Designing a minibinder against a DNA-formamidopyrimidine glycosylase

This site poses a problem of mixed chemistry: flexible, arginine-rich loops lie alongside hydrophobic side chains, so a binder has to accommodate both positive charge and greasy surface. The target is DNA-formamidopyrimidine glycosylase, a DNA repair enzyme, from Candidatus Bipolaricaulota. All structures here, and all gains, losses and ties, are computed rather than measured.

Target sequence: MGGLRGPLRRSRPRAPKRPPSGRHVRGWGTRVQPLGMPELPEVESTVRALRPKVLGQTLLRLHALDPVFDFVPKSLALPAQVRALERQGKYILFGLGDLWLVVHLRMSGRLLWEEGQARPPHTRLVLEFPHGNVLFVDVRRLGTVEVVPEFTEELGPDALSDLSFLPEALKGSRAPIKVWLLDQRNIAGIGNIYAAEILFRAGIDPRRPANSLGPREVQRLKEAIPKVLKEAIEALGTTLADGAYQTPEGEAGDYEPWVYGREGLPCKVCGTPIERIELGGRGTYFCPRCQR

Starting binder, 82 residues: MEIVEEIERALREHPSENPEAAREGKREVAAHLRKLVSVDPKRATYNAALAPDGSPMDGDGPLIDLDKEEAEALIDLLERLA

Backbone model:
Amino acid sequence: MGGLRGPLRRSRPRAPKRPPSGRHVRGWGTRVQPLGMPELPEVESTVRALRPKVLGQTLLRLHALDPVFDFVPKSLALPAQVRALERQGKYILFGLGDLWLVVHLRMSGRLLWEEGQARPPHTRLVLEFPHGNVLFVDVRRLGTVEVVPEFTEELGPDALSDLSFLPEALKGSRAPIKVWLLDQRNIAGIGNIYAAEILFRAGIDPRRPANSLGPREVQRLKEAIPKVLKEAIEALGTTLADGAYQTPEGEAGDYEPWVYGREGLPCKVCGTPIERIELGGRGTYFCPRCQR
Amino acid sequence: MEIVEEIERALREHPSENPEAAREGKREVAAHLRKLVSVDPKRATYNAALAPDGSPMDGDGPLIDLDKEEAEALIDLLERLA
């Protein structure tokens, strides 16, 4: 029964809650409760939704609506067929002849499919196809677009690939396991939401040094990573209270966190209040009873 | 500039638990911010996202709003520290 995107979410729309309004302030150290950043599940869901719309189709034109992207239309010989649409880590890759259009959504970027002429606020780049457009919408202008002959980012193995490297790689690091998981050069695609969810599922305290994990703990981690990420993909990702993340077709992600964003709420397994700490300036959520 | 001095102090006082990721994060923020300032120099504010320990912004880290002079000073700081 794989109906993870059941009518439940589509039959009960609600306005997204505004995030707590932190100023984007001049004073360092004042935290903004951030919007959900697209991680592997959100990016994979985005790519899967876009493939049937653009793969094999002709990209007719690119419209740069932000000067930071003026170079993009100038870097491509268009029209061109989209020969590939791929994900590596959190990167989205459009294959266009001998070049790749490489998109990273960062904290506030998203790709929308729009069949009409609507352009939401903060649309930065438009990919025009015969039957619709892919809109890159990015409130904070932190997302990136590059045009390259070869994708050469220094990424570790993808979090959905074979994880047989994991036991040896972990032995080499004294970093807290949560910090280790966030480093895209160690393993690609895991961000703050799913690091918390994975470590909960594996029963591992986020503060544990990576090289302190015993063989059973490493095995649990190896199993938890694909399990959580695949569950999240089947749910179309996580849409936090601000409602910012949506699939290209406008669907909210249905993944329900077990710990992320649940400080002070009872653990869904044992009832112990979920704790929040800071690791490297990042809010880190865990159950102190279930995670050791 | 007060904000840039505060960022420098925070980076000194919060050594990263992953120093290479922190250097990479500083490089990425500086490069992106330099690109924004270069291509859009008349904008009133520029956004940057940098964790207090300098690690890459791929999560719920703090957001910083800067004017042009502050952005240029932050670029110089991050490039020096990377």
């Amino acid at each position: 029964m794989g109906g993870l995107r059941g009518p439940l979410r589509r039959s009960r729309p609600r306005a997204p809650k505004r995030p707590p309004s932190g100023r984007h302030v001049r004073g360092w150290g004042t935290r903004v409760q951030p919007l959900g950043m697209p991680e592997l599940p959100e990016v994979e869901s985005t790519v899967r939704a876009l493939r049937p719309k653009v793969l094999g189709q002709t990209l007719l034109r690119l419209h740069a609506l932000d000067p930071v992207f003026d170079f993009v239309p100038k870097s491509l010989a268009l029209p061109a067929q989209v020969r590939a649409l791929e994900r590596q880590g959190k990167y989205i890759l459009f294959g266009l002849g001998d070049l790749w259009l490489v998109v990273h959504l960062r904290m506030s970027g998203r790709l929308l499919w729009e069949e009409g002429q609507a352009r939401p606020p903060h649309t930065r780049l438009v990919l025009e196809f015969p039957h619709g457009n892919v809109l890159f919408v990015d409130v904070r202008r932190l997302g990136t677009v590059e045009v390259v002959p070869e994708f050469t980012e220094e990424l570790g193995p993808d979090a959905l690939s074979d994880l047989s490297f994991l036991p040896e790689a972990l032995k080499g690091s004294r970093a807290p396991i949560k910090v280790w998981l966030l480093d895209q050069r160690n393993i690609a695609g895991i961000g703050n939401i799913y690091a918390a969810e994975i470590l909960f599922r594996a029963g591992i305290d986020p503060r544990r040094p990576a090289n302190s994990l015993g063989p059973r703990e490493v095995q649990r981690l190896k199993e938890a990573i694909p399990k959580v990420l695949k569950e999240a993909i089947e749910a179309l990702g996580t849409t936090l209270a601000d409602g910012a993340y949506q699939t290209p077709e406008g669907e909210a992600g249905d993944y329900e966190p077990w710990v992320y964003g649940r400080e002070g709420l009872p653990c869904k397994v044992c009832g112990t209040p979920i704790e929040r700490i800071e690791l490297g300036g990042r809010g880190t959520y865990f159950c102190p009873r279930c995670q050791r | 500039m007060e904000i840039v001095e505060e960022i420098e102090r925070a980076l000194r006082e919060h050594p990263s638990e992953n120093p290479e990721a922190a250097r990479e994060g500083k490089r990425e923020v500086a490069a992106h911010l330099r690109k924004l300032v270069s291509v859009d120099p008349k904008r009133a504010t520029y956004n940057a996202a940098l964790a207090p320990d300098g690690s890459p912004m791929d999560g719920d880290g703090p957001l910083i709003d800067l004017d042009k002079e502050e952005a240029e000073a932050l670029i110089d700081l991050l490039e020096r520290l990377a």

Each candidate makes two substitutions in the template, meaning the best binder so far, so their individual effects remain uncertain.

Changing alanine 49 to glutamate and serine 55 to arginine is likely neutral for binding. Strand residue 49 only grazes the target's Met107 and Leu142 either way, while loop residue Arg55 brings like charge near the target's Arg282. The binder shifts, trading some contacts for others, and the template stays.

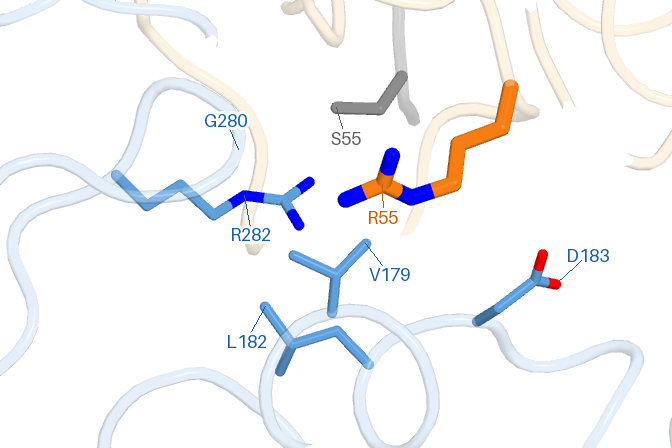
Serine 55 to arginine near target Asp183, Gly280 and Arg282, with the old side chain gray, the new one orange and target residues blue. Here and below, any dashes link polar atoms that lie close in one sampled model; some don't hold up in repeat predictions, and the text doesn't count them.

Arginine 43 to valine with glycine 61 to lysine, both in loops, is predicted to weaken binding sharply. Arg43 originally rests against the target's Arg141, and Gly61 skims its Met107. No reliable pose emerges, so contacts cannot explain the loss.

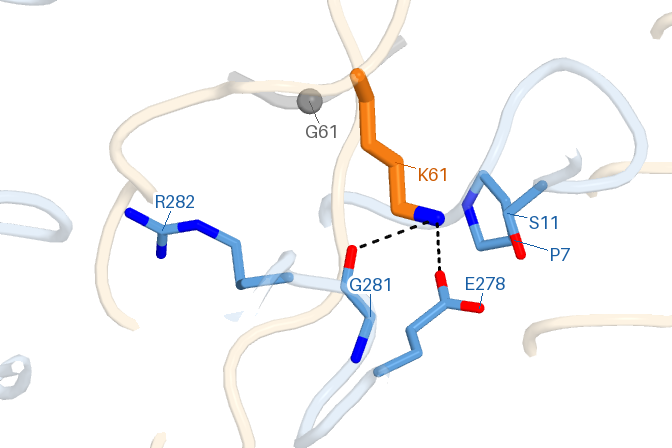
Glycine 61 to lysine, with target Glu278, Gly281 and Arg282.

The binder bearing leucine 36 to phenylalanine and aspartate 58 to proline is predicted to fall far below the template. In the template, helical Leu36 touches target Val68 and loop residue Asp58 pairs with target Lys90. Proline cannot form that salt bridge, but again there is no trustworthy pose to interpret.

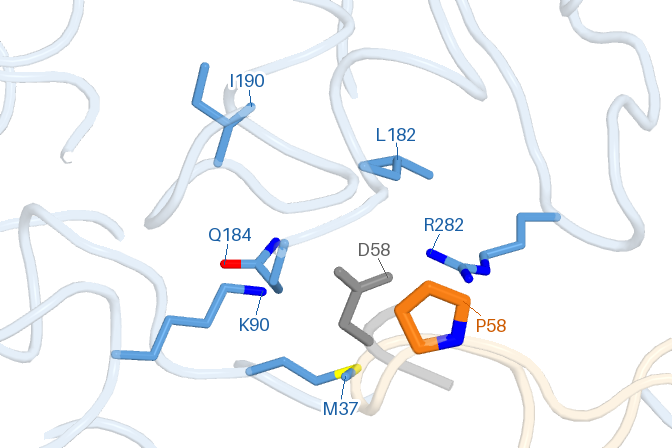
Aspartate 58 to proline, with target Met37, Lys90 and Gln184.

Aspartate 60 to glycine with proline 62 to tyrosine is likely beneficial. Loop residue 60 gives up hydrogen bonds to target Asn192 and Tyr260, and Tyr62, on the second strand, only brushes target Thr30. The contacts offer no clear explanation, though added backbone freedom may permit the shifted pose. This becomes the template.

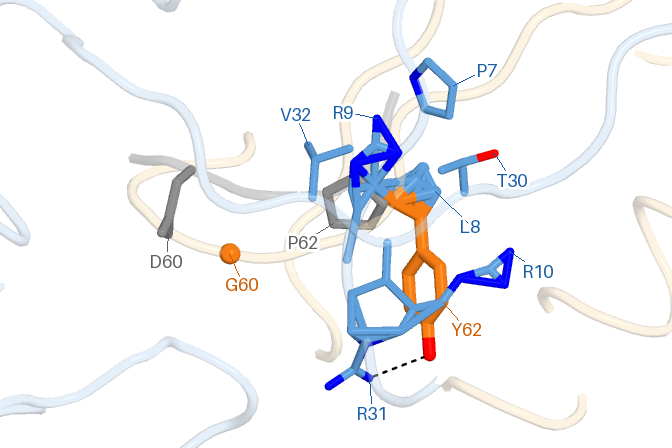
Aspartate 60 to glycine and proline 62 to tyrosine, with target Thr30, Arg31 and Val32.

Leucine 36 to valine with proline 56 to glutamine is predicted to weaken binding. The shorter Val36 keeps target Val68 but no longer reaches Arg141. Loop residue Gln56 gains contact with target Arg106 and Arg282, yet the binder moves and its Glu28 loses a salt bridge to Arg106, possibly outweighing those gains.

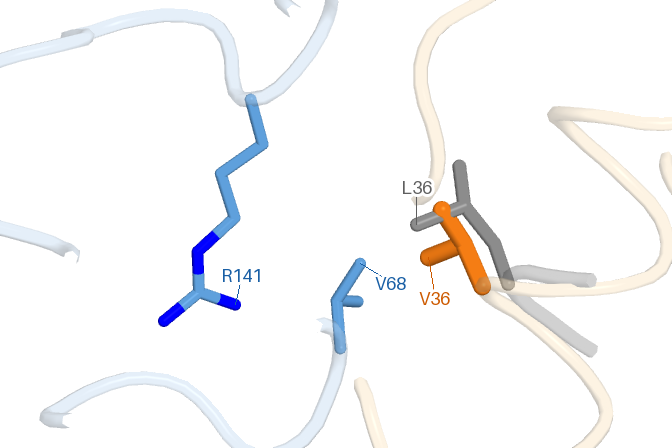
Leucine 36 to valine, with target Val68 and Arg141.

The binder bearing glutamate 5 to aspartate and asparagine 47 to threonine is predicted to outperform the template, and replaces it. Helical residue 5 has no lasting target contact, and residue 47 stays at the fringe of target Arg140 and Leu142. Threonine suits strands, which may explain why the binder's nearby Ala49 now settles against Leu142.

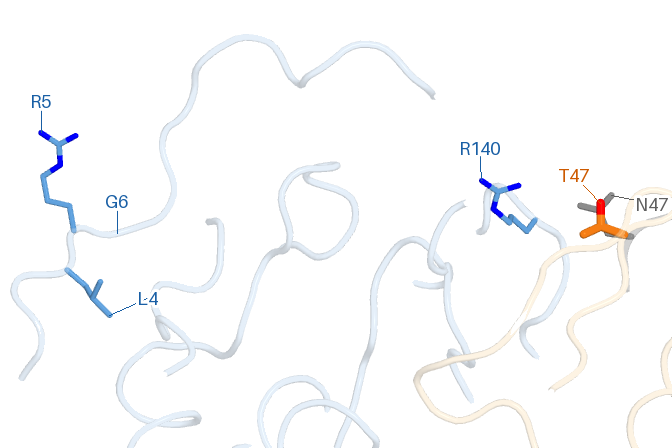
Asparagine 47 to threonine, with target Arg5 and Arg140.

Alanine 51 to aspartate with glycine 61 to histidine is likely detrimental. Both loop positions go from grazing target Arg282 to pressing on it, Asp51 with a salt bridge. However, the pose moves and binder Met57 leaves target Met107, so complementary charge alone seems insufficient.

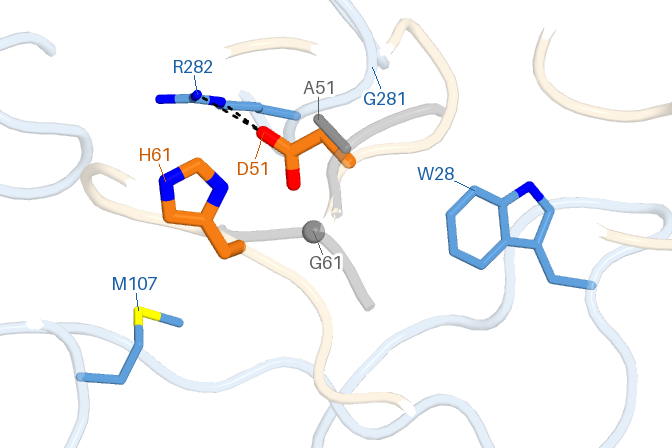
Alanine 51 to aspartate and glycine 61 to histidine, with target Met107 and Arg282.

Alanine 49 to glutamate with alanine 51 to arginine is predicted to weaken binding greatly. Glu49 swaps target Leu142 for Met107, Arg51 puts positive charge against target Arg282, and binder Met57 loses its hold on Met107. Glu49 appeared in a neutral pair earlier, which casts suspicion on Arg51, although the template has since changed.

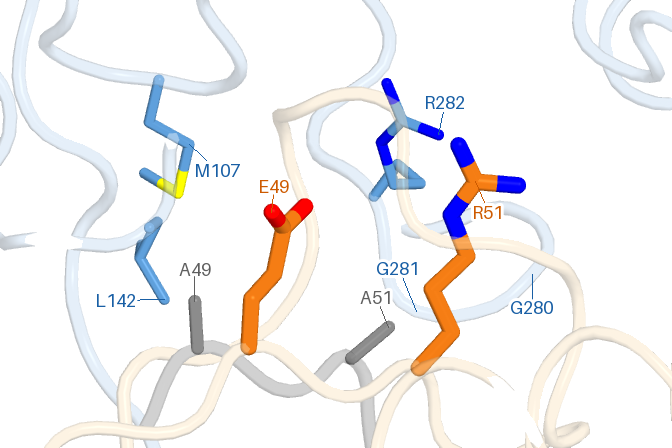
Alanine 49 to glutamate and alanine 51 to arginine, with target Met107, Leu142 and Arg282.

The binder bearing isoleucine 7 to tyrosine and arginine 43 to glutamine is predicted to match the template, which stays. Helical residue 7 still lies against target Trp28. Gln43 replaces a like-charge contact with a hydrogen bond to target Arg141, a gain perhaps offset as binder Asp58 loses its salt bridge to Lys90.

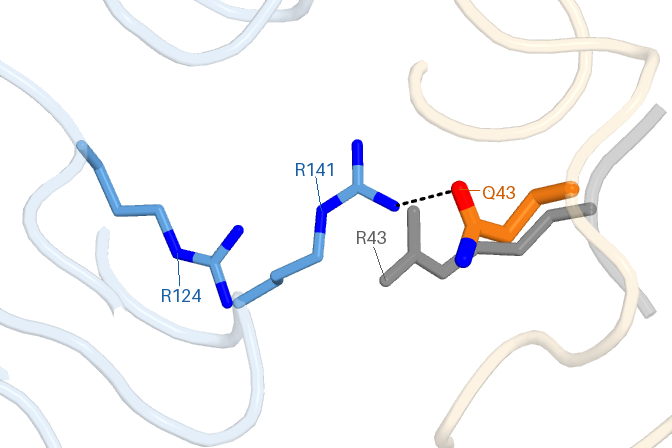
Arginine 43 to glutamine, with target Arg124 and Arg141.

Leucine 11 to glutamate with glutamate 24 to glutamine, both in helices, is likely detrimental. Residue 24 makes no stable target contact in either form. Residue 11 lets go of target Trp28, as do binder Ile7 and Ala10, suggesting that a carboxylate disrupts the hydrophobic patch around this ring.

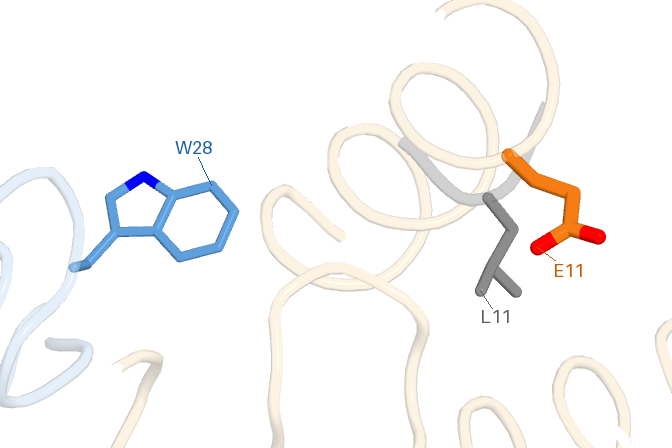
Leucine 11 to glutamate, with target Trp28.

Proline 52 to leucine with isoleucine 64 to phenylalanine is predicted to improve binding. Loop residue 52 extends its reach from target Gly281 to Trp28 and Glu278. It also forms a backbone hydrogen bond with Gly281, plausibly using the amide hydrogen that proline lacks. On the second strand, the larger Phe64 keeps Trp28 and adds target Val25. Both substitutions are carried forward.

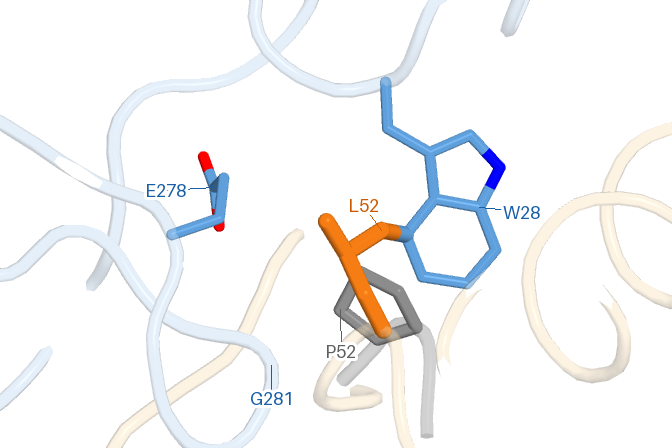
Proline 52 to leucine, with target Trp28, Glu278 and Gly281.

The binder bearing alanine 10 to tryptophan and serine 55 to glutamine is predicted to underperform the template. Helical Trp10 reaches beyond target Trp28 to Lys17, Arg18 and Pro19, but Gln55 lacks serine's hydrogen bond to target Arg282. The binder shifts and its Thr47 and Ala51 lose contacts, so the added bulk apparently fails to compensate.

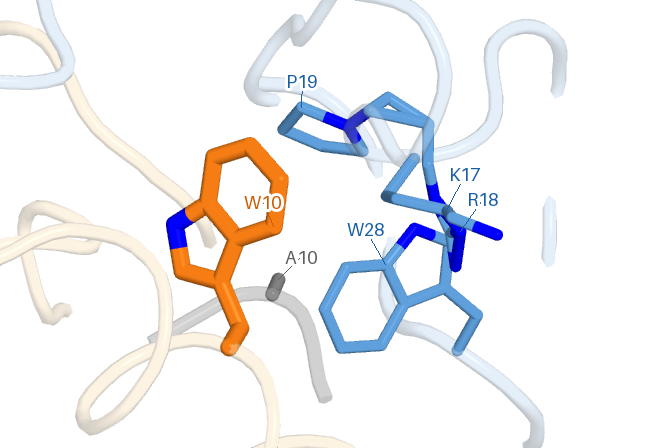
Alanine 10 to tryptophan, with target Lys17, Arg18, Pro19 and Trp28.

Methionine 57 to serine with arginine 80 to glutamate is likely neutral, and is not kept. The small Ser57 loosens the loop's contact with target Met107, while helical residue 80 has no steady partner on the target. Backbone hydrogen bonds to target Lys90 and Arg282 also disappear, leaving the tie unexplained.

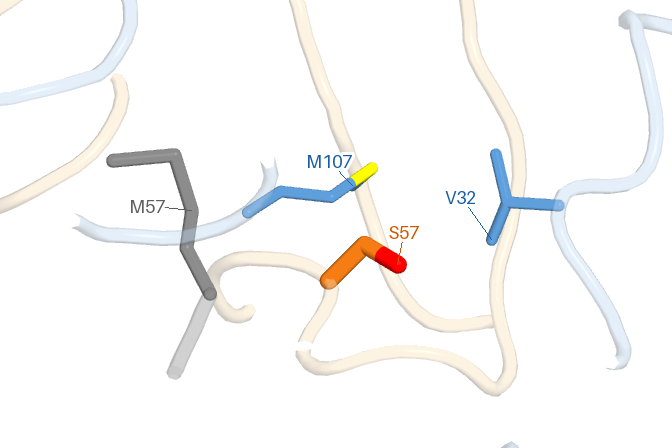
Methionine 57 to serine, with target Val32 and Met107 and the old binder overlaid on the new pose.

Alanine 21 to valine with aspartate 53 to serine is predicted to weaken binding severely. Helical residue 21 remains marginal to target Arg185. In the loop, Ser53 trades packing against target Gly280 and Gly281 for a hydrogen bond to Gly280. The pose shifts and, despite new contacts, binder Leu52 and Pro56 lose backbone hydrogen bonds to Gly281 and Arg282, a plausible cause.

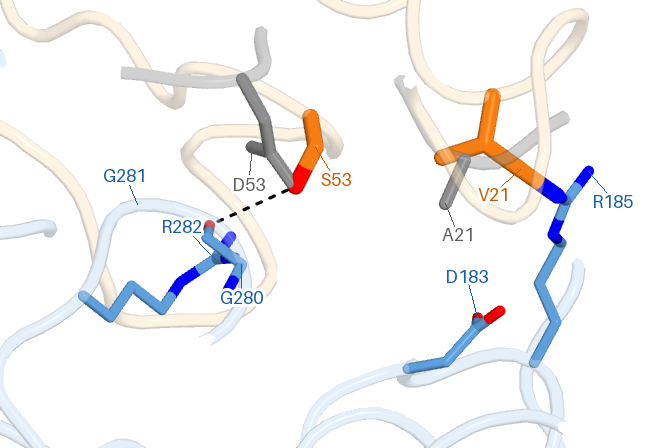
Alanine 21 to valine and aspartate 53 to serine, with target Arg185, Gly280 and Gly281.

The binder bearing arginine 43 to lysine and alanine 51 to glutamine is predicted to trail the template. Lys43 keeps the positive charge near target Arg141 without arginine's packing. Gln51 still touches target Arg282, but binder Gly59 and Tyr62 lose hydrogen bonds to Arg282 and Arg276, perhaps through crowding.

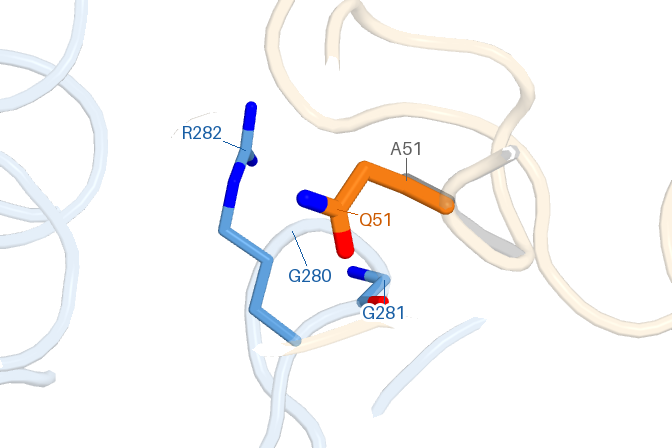
Alanine 51 to glutamine, with target Gly280, Gly281 and Arg282.

Glutamate 24 to lysine with lysine 35 to arginine, both on the second helix, is likely neutral. Residue 24 loses its faint contact with target Arg185. Arg35 keeps target Val68 and adds a hydrogen bond to its backbone, contact with Phe71 and a salt bridge to Glu146. The contacts do not explain why this brings no gain, and the template stays.

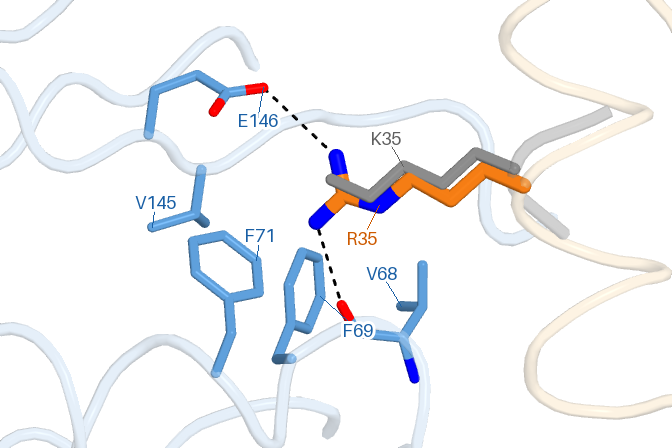
Lysine 35 to arginine, with target Val68, Phe71 and Glu146.

The best design is therefore the template carrying Asp5, Thr47, Leu52, Gly60, Tyr62 and Phe64. It has a confidently modelled interface and is predicted to bind far better than the start.

Final sequence: MEIVDEIERALREHPSENPEAAREGKREVAAHLRKLVSVDPKRATYTAALALDGSPMDGGGYLFDLDKEEAEALIDLLERLA

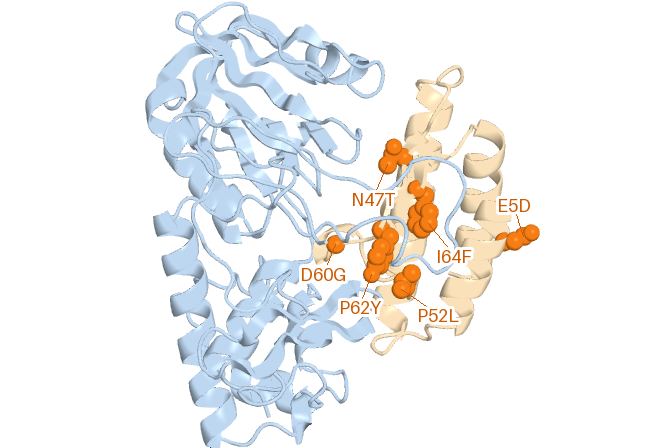
The final complex, with the target pale blue, the binder pale orange and changed side chains as orange spheres.

For this target, the predictions favor hydrophobic cover for Trp28, supplied by binder Ala10, Leu52, Tyr62 and Phe64, with Tyr62 also hydrogen bonding to target Arg276 and Glu278. They favor a compact loop along target Gly280 to Arg282, with Ala51 and Asp53 packing, and Leu52, Ser55, Pro56, Gly59 and Gly60 making hydrogen bonds, mostly through the backbone. Elsewhere, binder Leu36 and Val39 cover target Val68, His32 and Ala49 meet Leu142, and the acidic Asp40 and Glu70 pair with Arg141 and Arg23.

With the caution that every substitution came paired, the predictions argue against enlarging binder positions 51 or 61, placing an acid at 11, or replacing Leu36 or Asp53. New salt bridges alone do not ensure a predicted gain here.